# Design review: a minibinder against a Bacteroidales HTH domain-containing protein

The target was a helix-turn-helix (HTH) domain-containing protein from a Bacteroidales bacterium, and the sequence used may represent just one domain of it.

Target sequence: MPGLKYINRLSQLDRLIKFQCTGTSKDLASKLGISERQLFYYLSDLRELGADIRFNLFKKTYEYVKDYELHFF

The site combined the target's N-terminus and the helix following it, a second helical patch bearing acidic side chains, and a C-terminal loop ending in two phenylalanines. The binder was a helical protein of 89 residues.

Starting binder sequence: QLRRARELFRRYANLSLEEQERLANQYADRLSERQARRIIRILRRVKRENPDISDEDLFVEVVRRMEEEEGEVDLEAMVAFFLAVRNRV

Here is the predicted structure of the unmutated complex.
Amino acid sequence: MPGLKYINRLSQLDRLIKFQCTGTSKDLASKLGISERQLFYYLSDLRELGADIRFNLFKKTYEYVKDYELHFF
Amino acid sequence: QLRRARELFRRYANLSLEEQERLANQYADRLSERQARRIIRILRRVKRENPDISDEDLFVEVVRRMEEEEGEVDLEAMVAFFLAVRNRV
Repeated sequence: MPGLKYINRLSQLDRLIKFQCTGTSKDLASKLGISERQLFYYLSDLRELGADIRFNLFKKTYEYVKDYELHFF
Repeated sequence: QLRRARELFRRYANLSLEEQERLANQYADRLSERQARRIIRILRRVKRENPDISDEDLFVEVVRRMEEEEGEVDLEAMVAFFLAVRNRV
């Protein structure tokens, strides 16, 4: 997958988590047009970039545990 | 090759934001997702080591470390990607 598309997908993922509009991992992967395996890699990448992400079972959404601003450097 | 990397950075960084986005669309997707992830990891490490580093010196150091790890790199793709990432955040 090309590197610019990767950055854009990370940014889209960030927006969906920030607005608590993800659904389950299957729903979120479908919204991004990727596999669940790719989604878990992207979630891991966001965590490496400093995000603290949990899945809220009550709301059935991924969410940031505390305020987070996506920065690549 | 590092001198050429610095020359390309100076040329492309002085372009308008619209022109830089055109470069990103033309060149940046020649990098793989794996390469992009690695570049970002290197950028963050170098910035942590020297928080006051200029964008030019940062780019050149990223090129140096990428060449060390992967051999010859696509300088045009790298500079287009670097500027596209800088402009997004």

All structures and effects on binding described here were inferred by computation, and none was observed in an experiment.

In the starting model, binder Asp29, Leu31 and Glu33 hydrogen-bonded to the target's N-terminal backbone. On binder helix 3, Arg37 and Arg41 formed salt bridges with target Asp45 and Glu48, respectively. Largely hydrophobic residues from helices 3, 4 and 5 met target Ile7, Phe72 and Phe73. Each trial was made on, and compared with, the best design so far, called the incumbent.

## Trial 1: Asp29→Asn

Replacing Asp29 with Asn in binder helix 2 left predicted binding essentially unchanged. The neutral amide still lay against target Pro2, but the hydrogen bond to the target Leu4 backbone disappeared, as did the contact between binder Phe81 and target Gly3. These losses apparently cost little in this setting, and the starting design remained the incumbent.

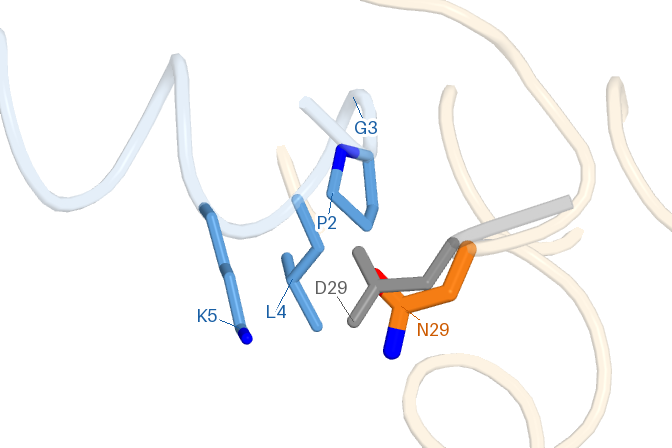
Binder Asp29→Asn is shown with the old side chain in gray, the new one in orange, and target Pro2, Gly3, Leu4 and Lys5 in blue. The close-ups each come from a single predicted structure, whose polar contacts are dashed; the description keeps to bonds found in a majority of the models.

## Trial 2: Ala24→Trp

The substitution Ala24→Trp, also in helix 2, was predicted to weaken binding. Alanine had only grazed target Leu4, whereas the indole rested against it. However, binder Ala36 and Phe81 both lost contact with target Gly3, suggesting that the bulky ring gained its contact at the expense of a close fit nearby. Alanine was kept.

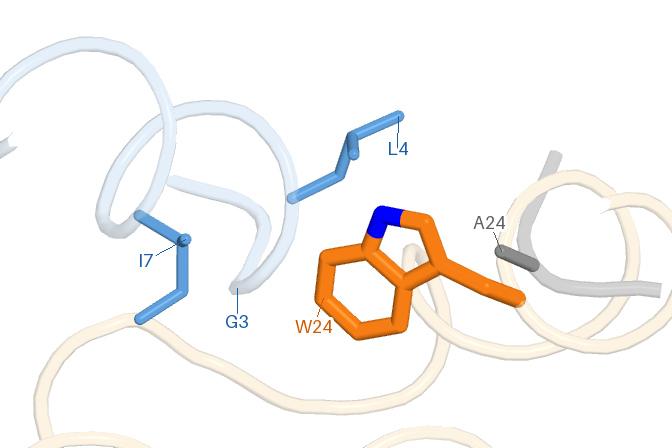
Binder Ala24→Trp is shown with target Gly3, Leu4 and Ile7.

## Trial 3: Ser32→Thr

With Ser32→Thr, in the loop between binder helices 2 and 3, predicted binding stayed about the same. Both residues made only glancing contact with target Met1 and Gly3, so the added methyl group probably found little surface to cover. The substitution was not adopted.

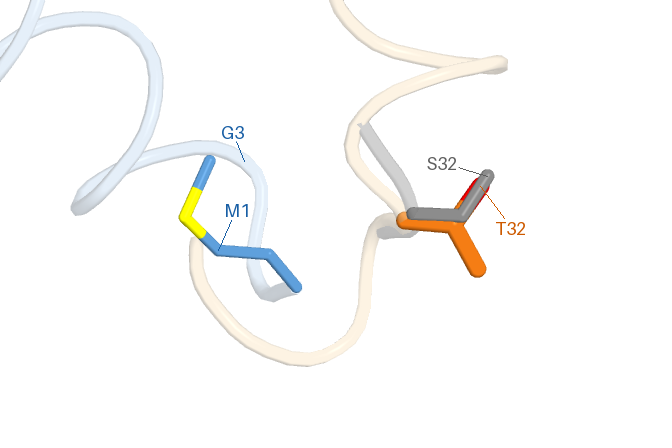
Binder Ser32→Thr appears beside target Met1 and Gly3.

## Trial 4: Glu7→Arg

Reversing a charge in binder helix 1 with Glu7→Arg made no appreciable difference to predicted binding. Neither side chain held a steady contact with the target, consistent with a position outside the interface. The starting design stayed in place.

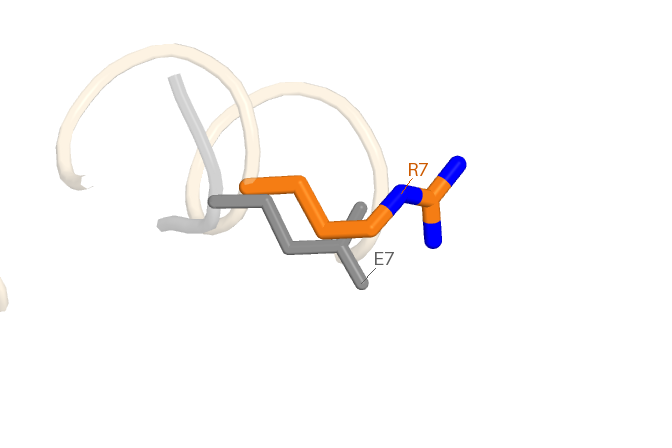
Binder Glu7→Arg is shown with no target residue near enough to be drawn.

## Trial 5: Glu7→Arg, Asp29→Asn and Leu83→Phe

Combining Glu7→Arg and Asp29→Asn with Leu83→Phe in helix 5 improved predicted binding. Binder Asn29 now touched target Leu4 as well as Pro2, and hydrogen-bonded to the backbone of both Leu4 and Lys5, where aspartate had bonded only to Leu4. An amide can both donate and accept hydrogen bonds, which suits exposed backbone near the start of a helix.

Binder positions 7 and 83 had no lasting target contact before or after. Since the first two substitutions had been neutral individually and Phe83 was never tested alone, the gain could not be assigned to any one of them. All three were carried forward in the new incumbent.

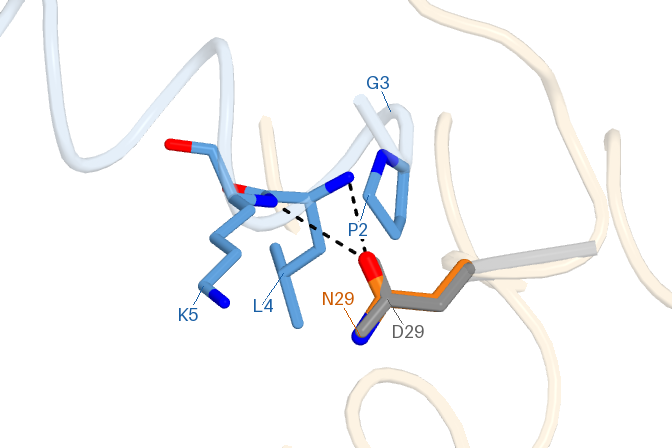
Binder Asp29→Asn is shown with target Pro2, Gly3, Leu4 and Lys5.

## Trial 6: Asn29→Asp, Ala36→Met and Leu43→Ile

The reversion Asn29→Asp, together with Ala36→Met and Leu43→Ile in helix 3, greatly reduced predicted binding. Asp29 kept its contact with target Pro2 but lost those with Leu4 and Lys5. Met36 reached target Tyr6 in addition to Gly3, and Ile43 met target Phe73 as leucine had.

Binder Leu31 and Glu33 also lost their backbone hydrogen bonds to target Gly3 and Met1. New contacts from binder Asn25 to target Met1 and from binder Lys47 to target Phe73 did not compensate. The longer methionine may have displaced the target's N-terminus, although its effect was not isolated. None of the three was retained.

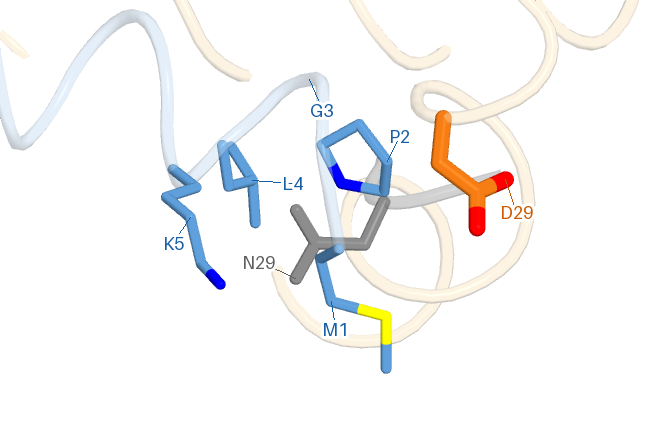
Binder Asn29→Asp is shown with target residues Met1 through Lys5.

## Trial 7: Asn25→Gln, Ile40→Lys and Arg88→Glu

Together, Asn25→Gln, Ile40→Lys and Arg88→Glu were predicted to weaken binding severely. In the incumbent, Asn25 on helix 2 had brushed target Leu4, and Ile40 on helix 3 had rested on target Phe72. Arg88 on helix 5 had lain against target Ile7 and hydrogen-bonded to Asn8.

The variant could not be placed reliably on the target, so its contacts were unknown. A charge introduced beside an aromatic patch and the loss of arginine's long reach were both plausible causes. The incumbent stood.

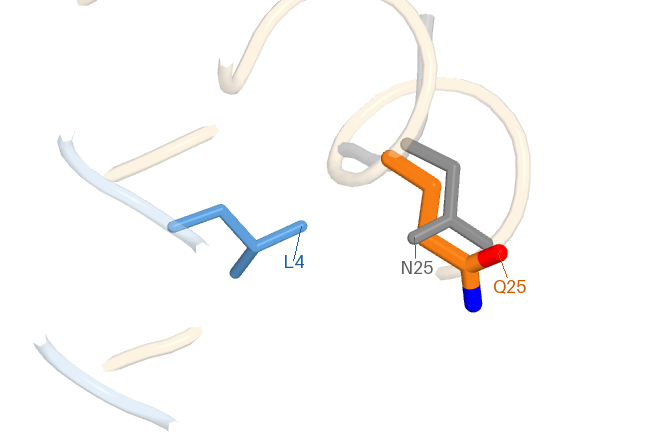
Binder Asn25→Gln is shown near target Leu4, with the variant superimposed on the earlier design's pose.

## Trial 8: Arg44→Glu

The helix 3 substitution Arg44→Glu was predicted to strengthen binding. Arginine had contacted target Leu49, Phe72 and Phe73 and hydrogen-bonded to the His71 backbone. Glutamate kept only the Leu49 and Phe72 contacts, but its binder neighbors gained new ones: Ile40 reached target Leu49, Leu43 reached target Phe72, and Arg41 formed a salt bridge with target Asp45.

Farther away, binder Asn29 gave up its packing against target Leu4 and its bond to Lys5, and binder Glu33 lost its hydrogen bond to target Tyr42. The shorter side chain may have let helix 3 settle more favorably, outweighing those losses. This variant became the incumbent.

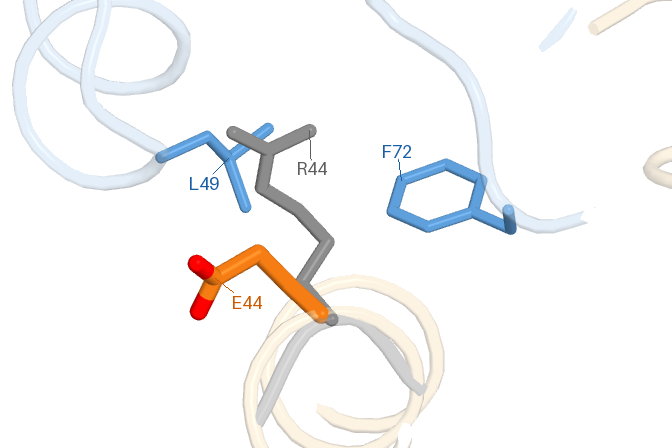
Binder Arg44→Glu is shown with target Leu49 and Phe72, with the old binder superimposed on the new pose.

## Trial 9: Lys47→Arg

Exchanging Lys47 for Arg in helix 3 sharply reduced predicted binding. Both side chains were positively charged and both lay against target Phe72, so the contacts did not explain the result. Lysine was retained.

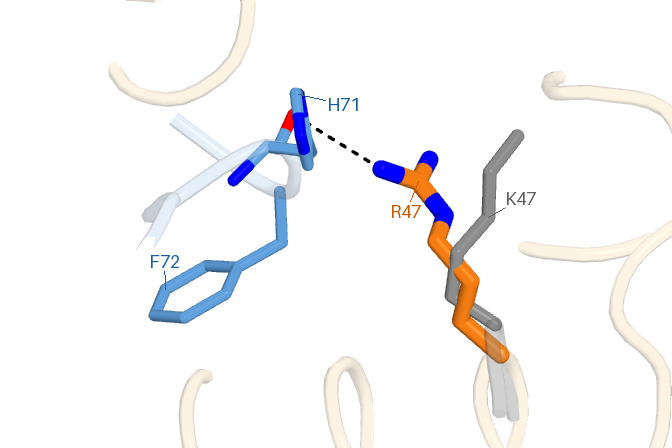
Binder Lys47→Arg appears with target His71 and Phe72.

## Trial 10: Arg88→Leu

After Arg88→Leu in helix 5, predicted binding was much weaker. Leucine preserved the contact with target Ile7 but could not supply the hydrogen bond to Asn8. Elsewhere, binder Ala36, Arg41 and Glu44 lost their respective interactions with target Tyr6, Asp45 and Phe72, while binder Ala28, Ile40 and Lys47 gained contacts with target Leu4, Ile7 and Phe73.

Arginine probably suited this spot because it offered both an aliphatic stem for packing and a polar tip that helped orient the binder. The substitution was discarded.

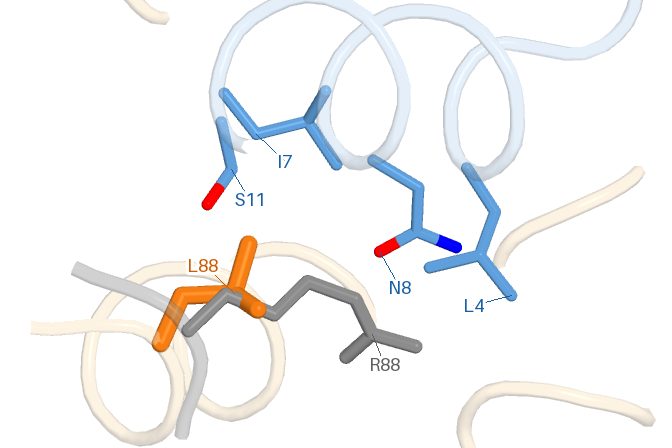
Binder Arg88→Leu is shown with target Leu4, Ile7, Asn8 and Ser11.

## Trial 11: Lys47→Leu

Lys47→Leu in helix 3 was predicted to weaken binding substantially. Leucine touched target His71 instead of Phe72, and binder Ala36, Glu44 and Leu58 parted from target Tyr6, Phe72 and Phe73, respectively. Binder Ile40 and Arg88 gained contacts with target Ile7 and Phe73, and binder Arg48 hydrogen-bonded to the target Leu49 backbone.

Because arginine had also fared poorly, loss of charge could not account for both results. Lysine's slender, flexible shape may have mattered too, and it stayed in the incumbent.

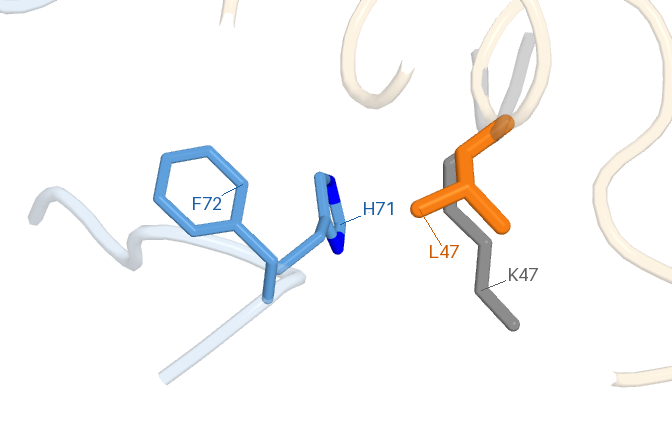
Binder Lys47→Leu appears with target His71 and Phe72.

## Trial 12: Leu31→Phe, Phe81→Asp and Arg86→Ala

The loop substitution Leu31→Phe, combined with Phe81→Asp and Arg86→Ala in helix 5, greatly reduced predicted binding. Previously, Leu31 had shared a backbone hydrogen bond with target Gly3, Phe81 had covered target Gly3 and Ile7, and Arg86 had flanked target Phe73.

No dependable arrangement of the new complex emerged. Placing a carboxylate against a nonpolar surface was a likely liability, but the other two substitutions could also have contributed. All three were dropped.

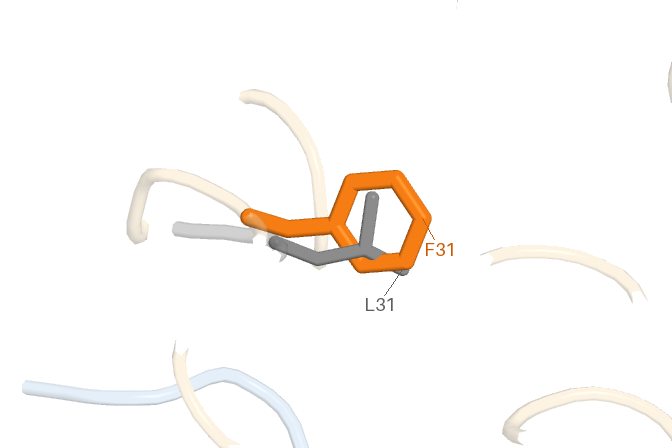
Binder Leu31→Phe is shown with the variant superimposed on the earlier design's pose and no target residue close enough to draw.

## Trial 13: Arg37→Trp, Arg88→Val and Val89→Ala

With Arg37→Trp in helix 3 and Arg88→Val and Val89→Ala at the binder's C-terminal end, predicted binding fell steeply. Arg37 had lain against target Tyr6 and formed a salt bridge with Asp45, while Arg88 had engaged target Ile7 and Asn8. Val89 had touched target Leu70 and Phe72, with its backbone hydrogen-bonded to His71.

The variant's position on the target was too uncertain to assign contacts. Removing two charged groups and trimming a hydrophobic side chain probably undermined several parts of the interface at once. The incumbent was kept.

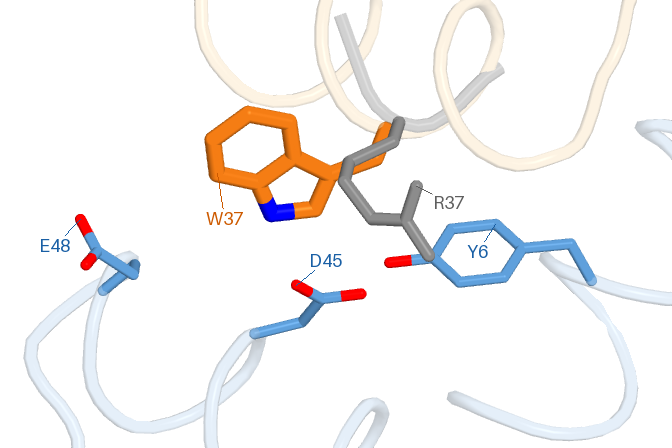
Binder Arg37→Trp is shown with target Tyr6, Asp45 and Glu48.

## Trial 14: Ala36→Lys

On its own, Ala36→Lys in helix 3 caused a large reduction in predicted binding. The alanine methyl had nestled against target Gly3 and Tyr6, whereas the lysine variant yielded no trustworthy bound model. Glycine lets a neighboring helix approach closely, so there was probably little room for a long, charged side chain. This reading also fitted the earlier combination containing Met36. Alanine remained.

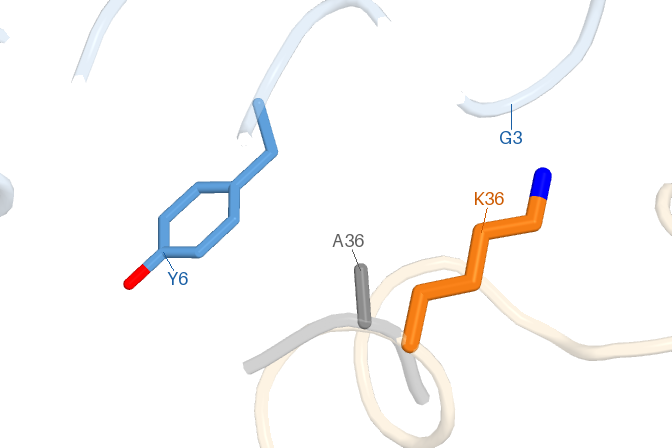
Binder Ala36→Lys is shown with target Gly3 and Tyr6.

## Trial 15: Phe82→Ile

Changing Phe82 to Ile in helix 5 improved predicted binding. Both residues contacted target Phe73. With isoleucine present, binder Leu43 also reached that ring, while binder Lys47 lost its contact with target Phe72. The smaller, branched side chain may have let Phe73 sit better between the binder's helices while keeping its surroundings hydrophobic. The result also suggested that Lys47's value did not rest solely on touching Phe72. Ile82 was carried forward.

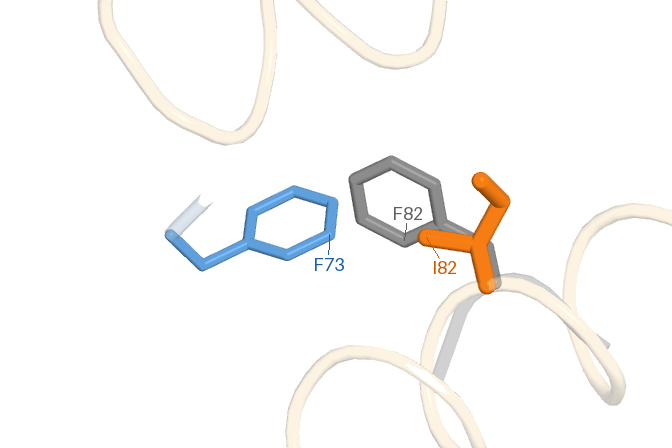
Binder Phe82→Ile appears beside target Phe73.

## Trial 16: Arg37→Glu

The charge reversal Arg37→Glu in helix 3 was predicted to weaken binding drastically. Arginine had rested on target Tyr6 and paired with Asp45, but the glutamate variant could not be positioned with confidence. Replacing a salt bridge with two opposing carboxylates was the likely cause, and the substitution was rejected.

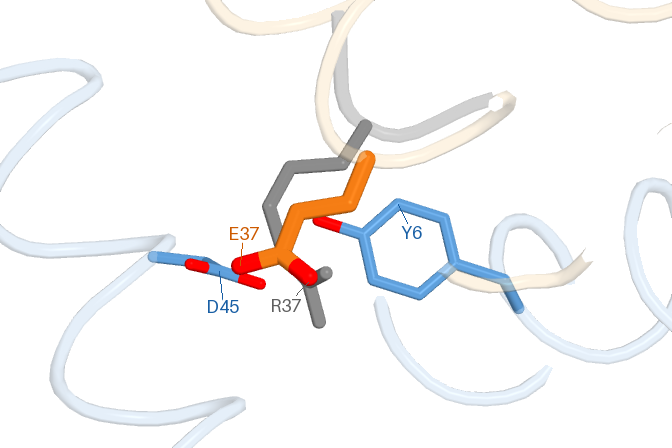
Binder Arg37→Glu is shown with target Tyr6 and Asp45.

## The resulting design

The best design came from trial 15 and carried Glu7→Arg, Asp29→Asn, Arg44→Glu, Phe82→Ile and Leu83→Phe. Its predicted binding was greatly improved over the start, and its interface was modelled with confidence.

Final binder sequence: QLRRARRLFRRYANLSLEEQERLANQYANRLSERQARRIIRILERVKRENPDISDEDLFVEVVRRMEEEEGEVDLEAMVAFIFAVRNRV

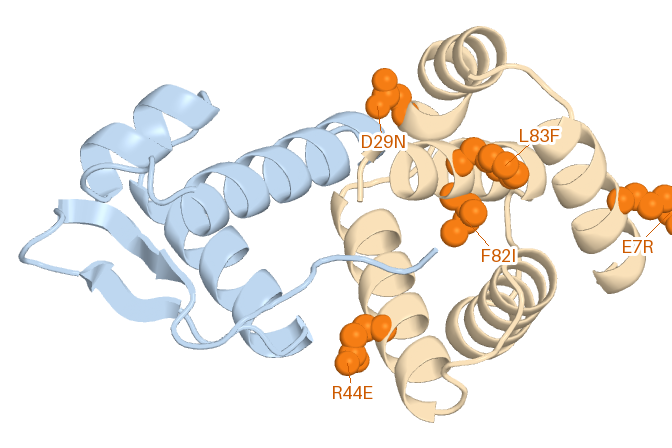
The final complex is shown with the target in pale blue, the binder in pale orange, and side chains that differ from the start as orange spheres.

## What this target wants from a binder

At the target's N-terminal end, the predictions favored a close approach, with binder Asn29 and Leu31 hydrogen-bonding to backbone, a small Ala36 against target Gly3 and Tyr6, and a small Ala24 beside target Leu4. Binder Phe81 and Val85 covered target Ile7, while Arg88 combined packing there with a hydrogen bond to target Asn8. The acidic patch was matched by positive charge, with binder Arg37 at target Asp45 and Arg41, which was never varied, at Glu48.

Around target Phe72 and Phe73, the models favored aliphatic side chains at binder Ile40, Leu43, Leu58, Ile82, Val85 and Val89, although only position 82 was tested alone. Nearby, they preferred glutamate to arginine at binder position 44 and, for unclear reasons, lysine to arginine or leucine at 47. The predictions argued against bulk at binder positions 24 and 36, negative charge at 37 and loss of the polar tip at 88. On the weaker evidence of combined substitutions, they also disfavored charge at 40 and 81.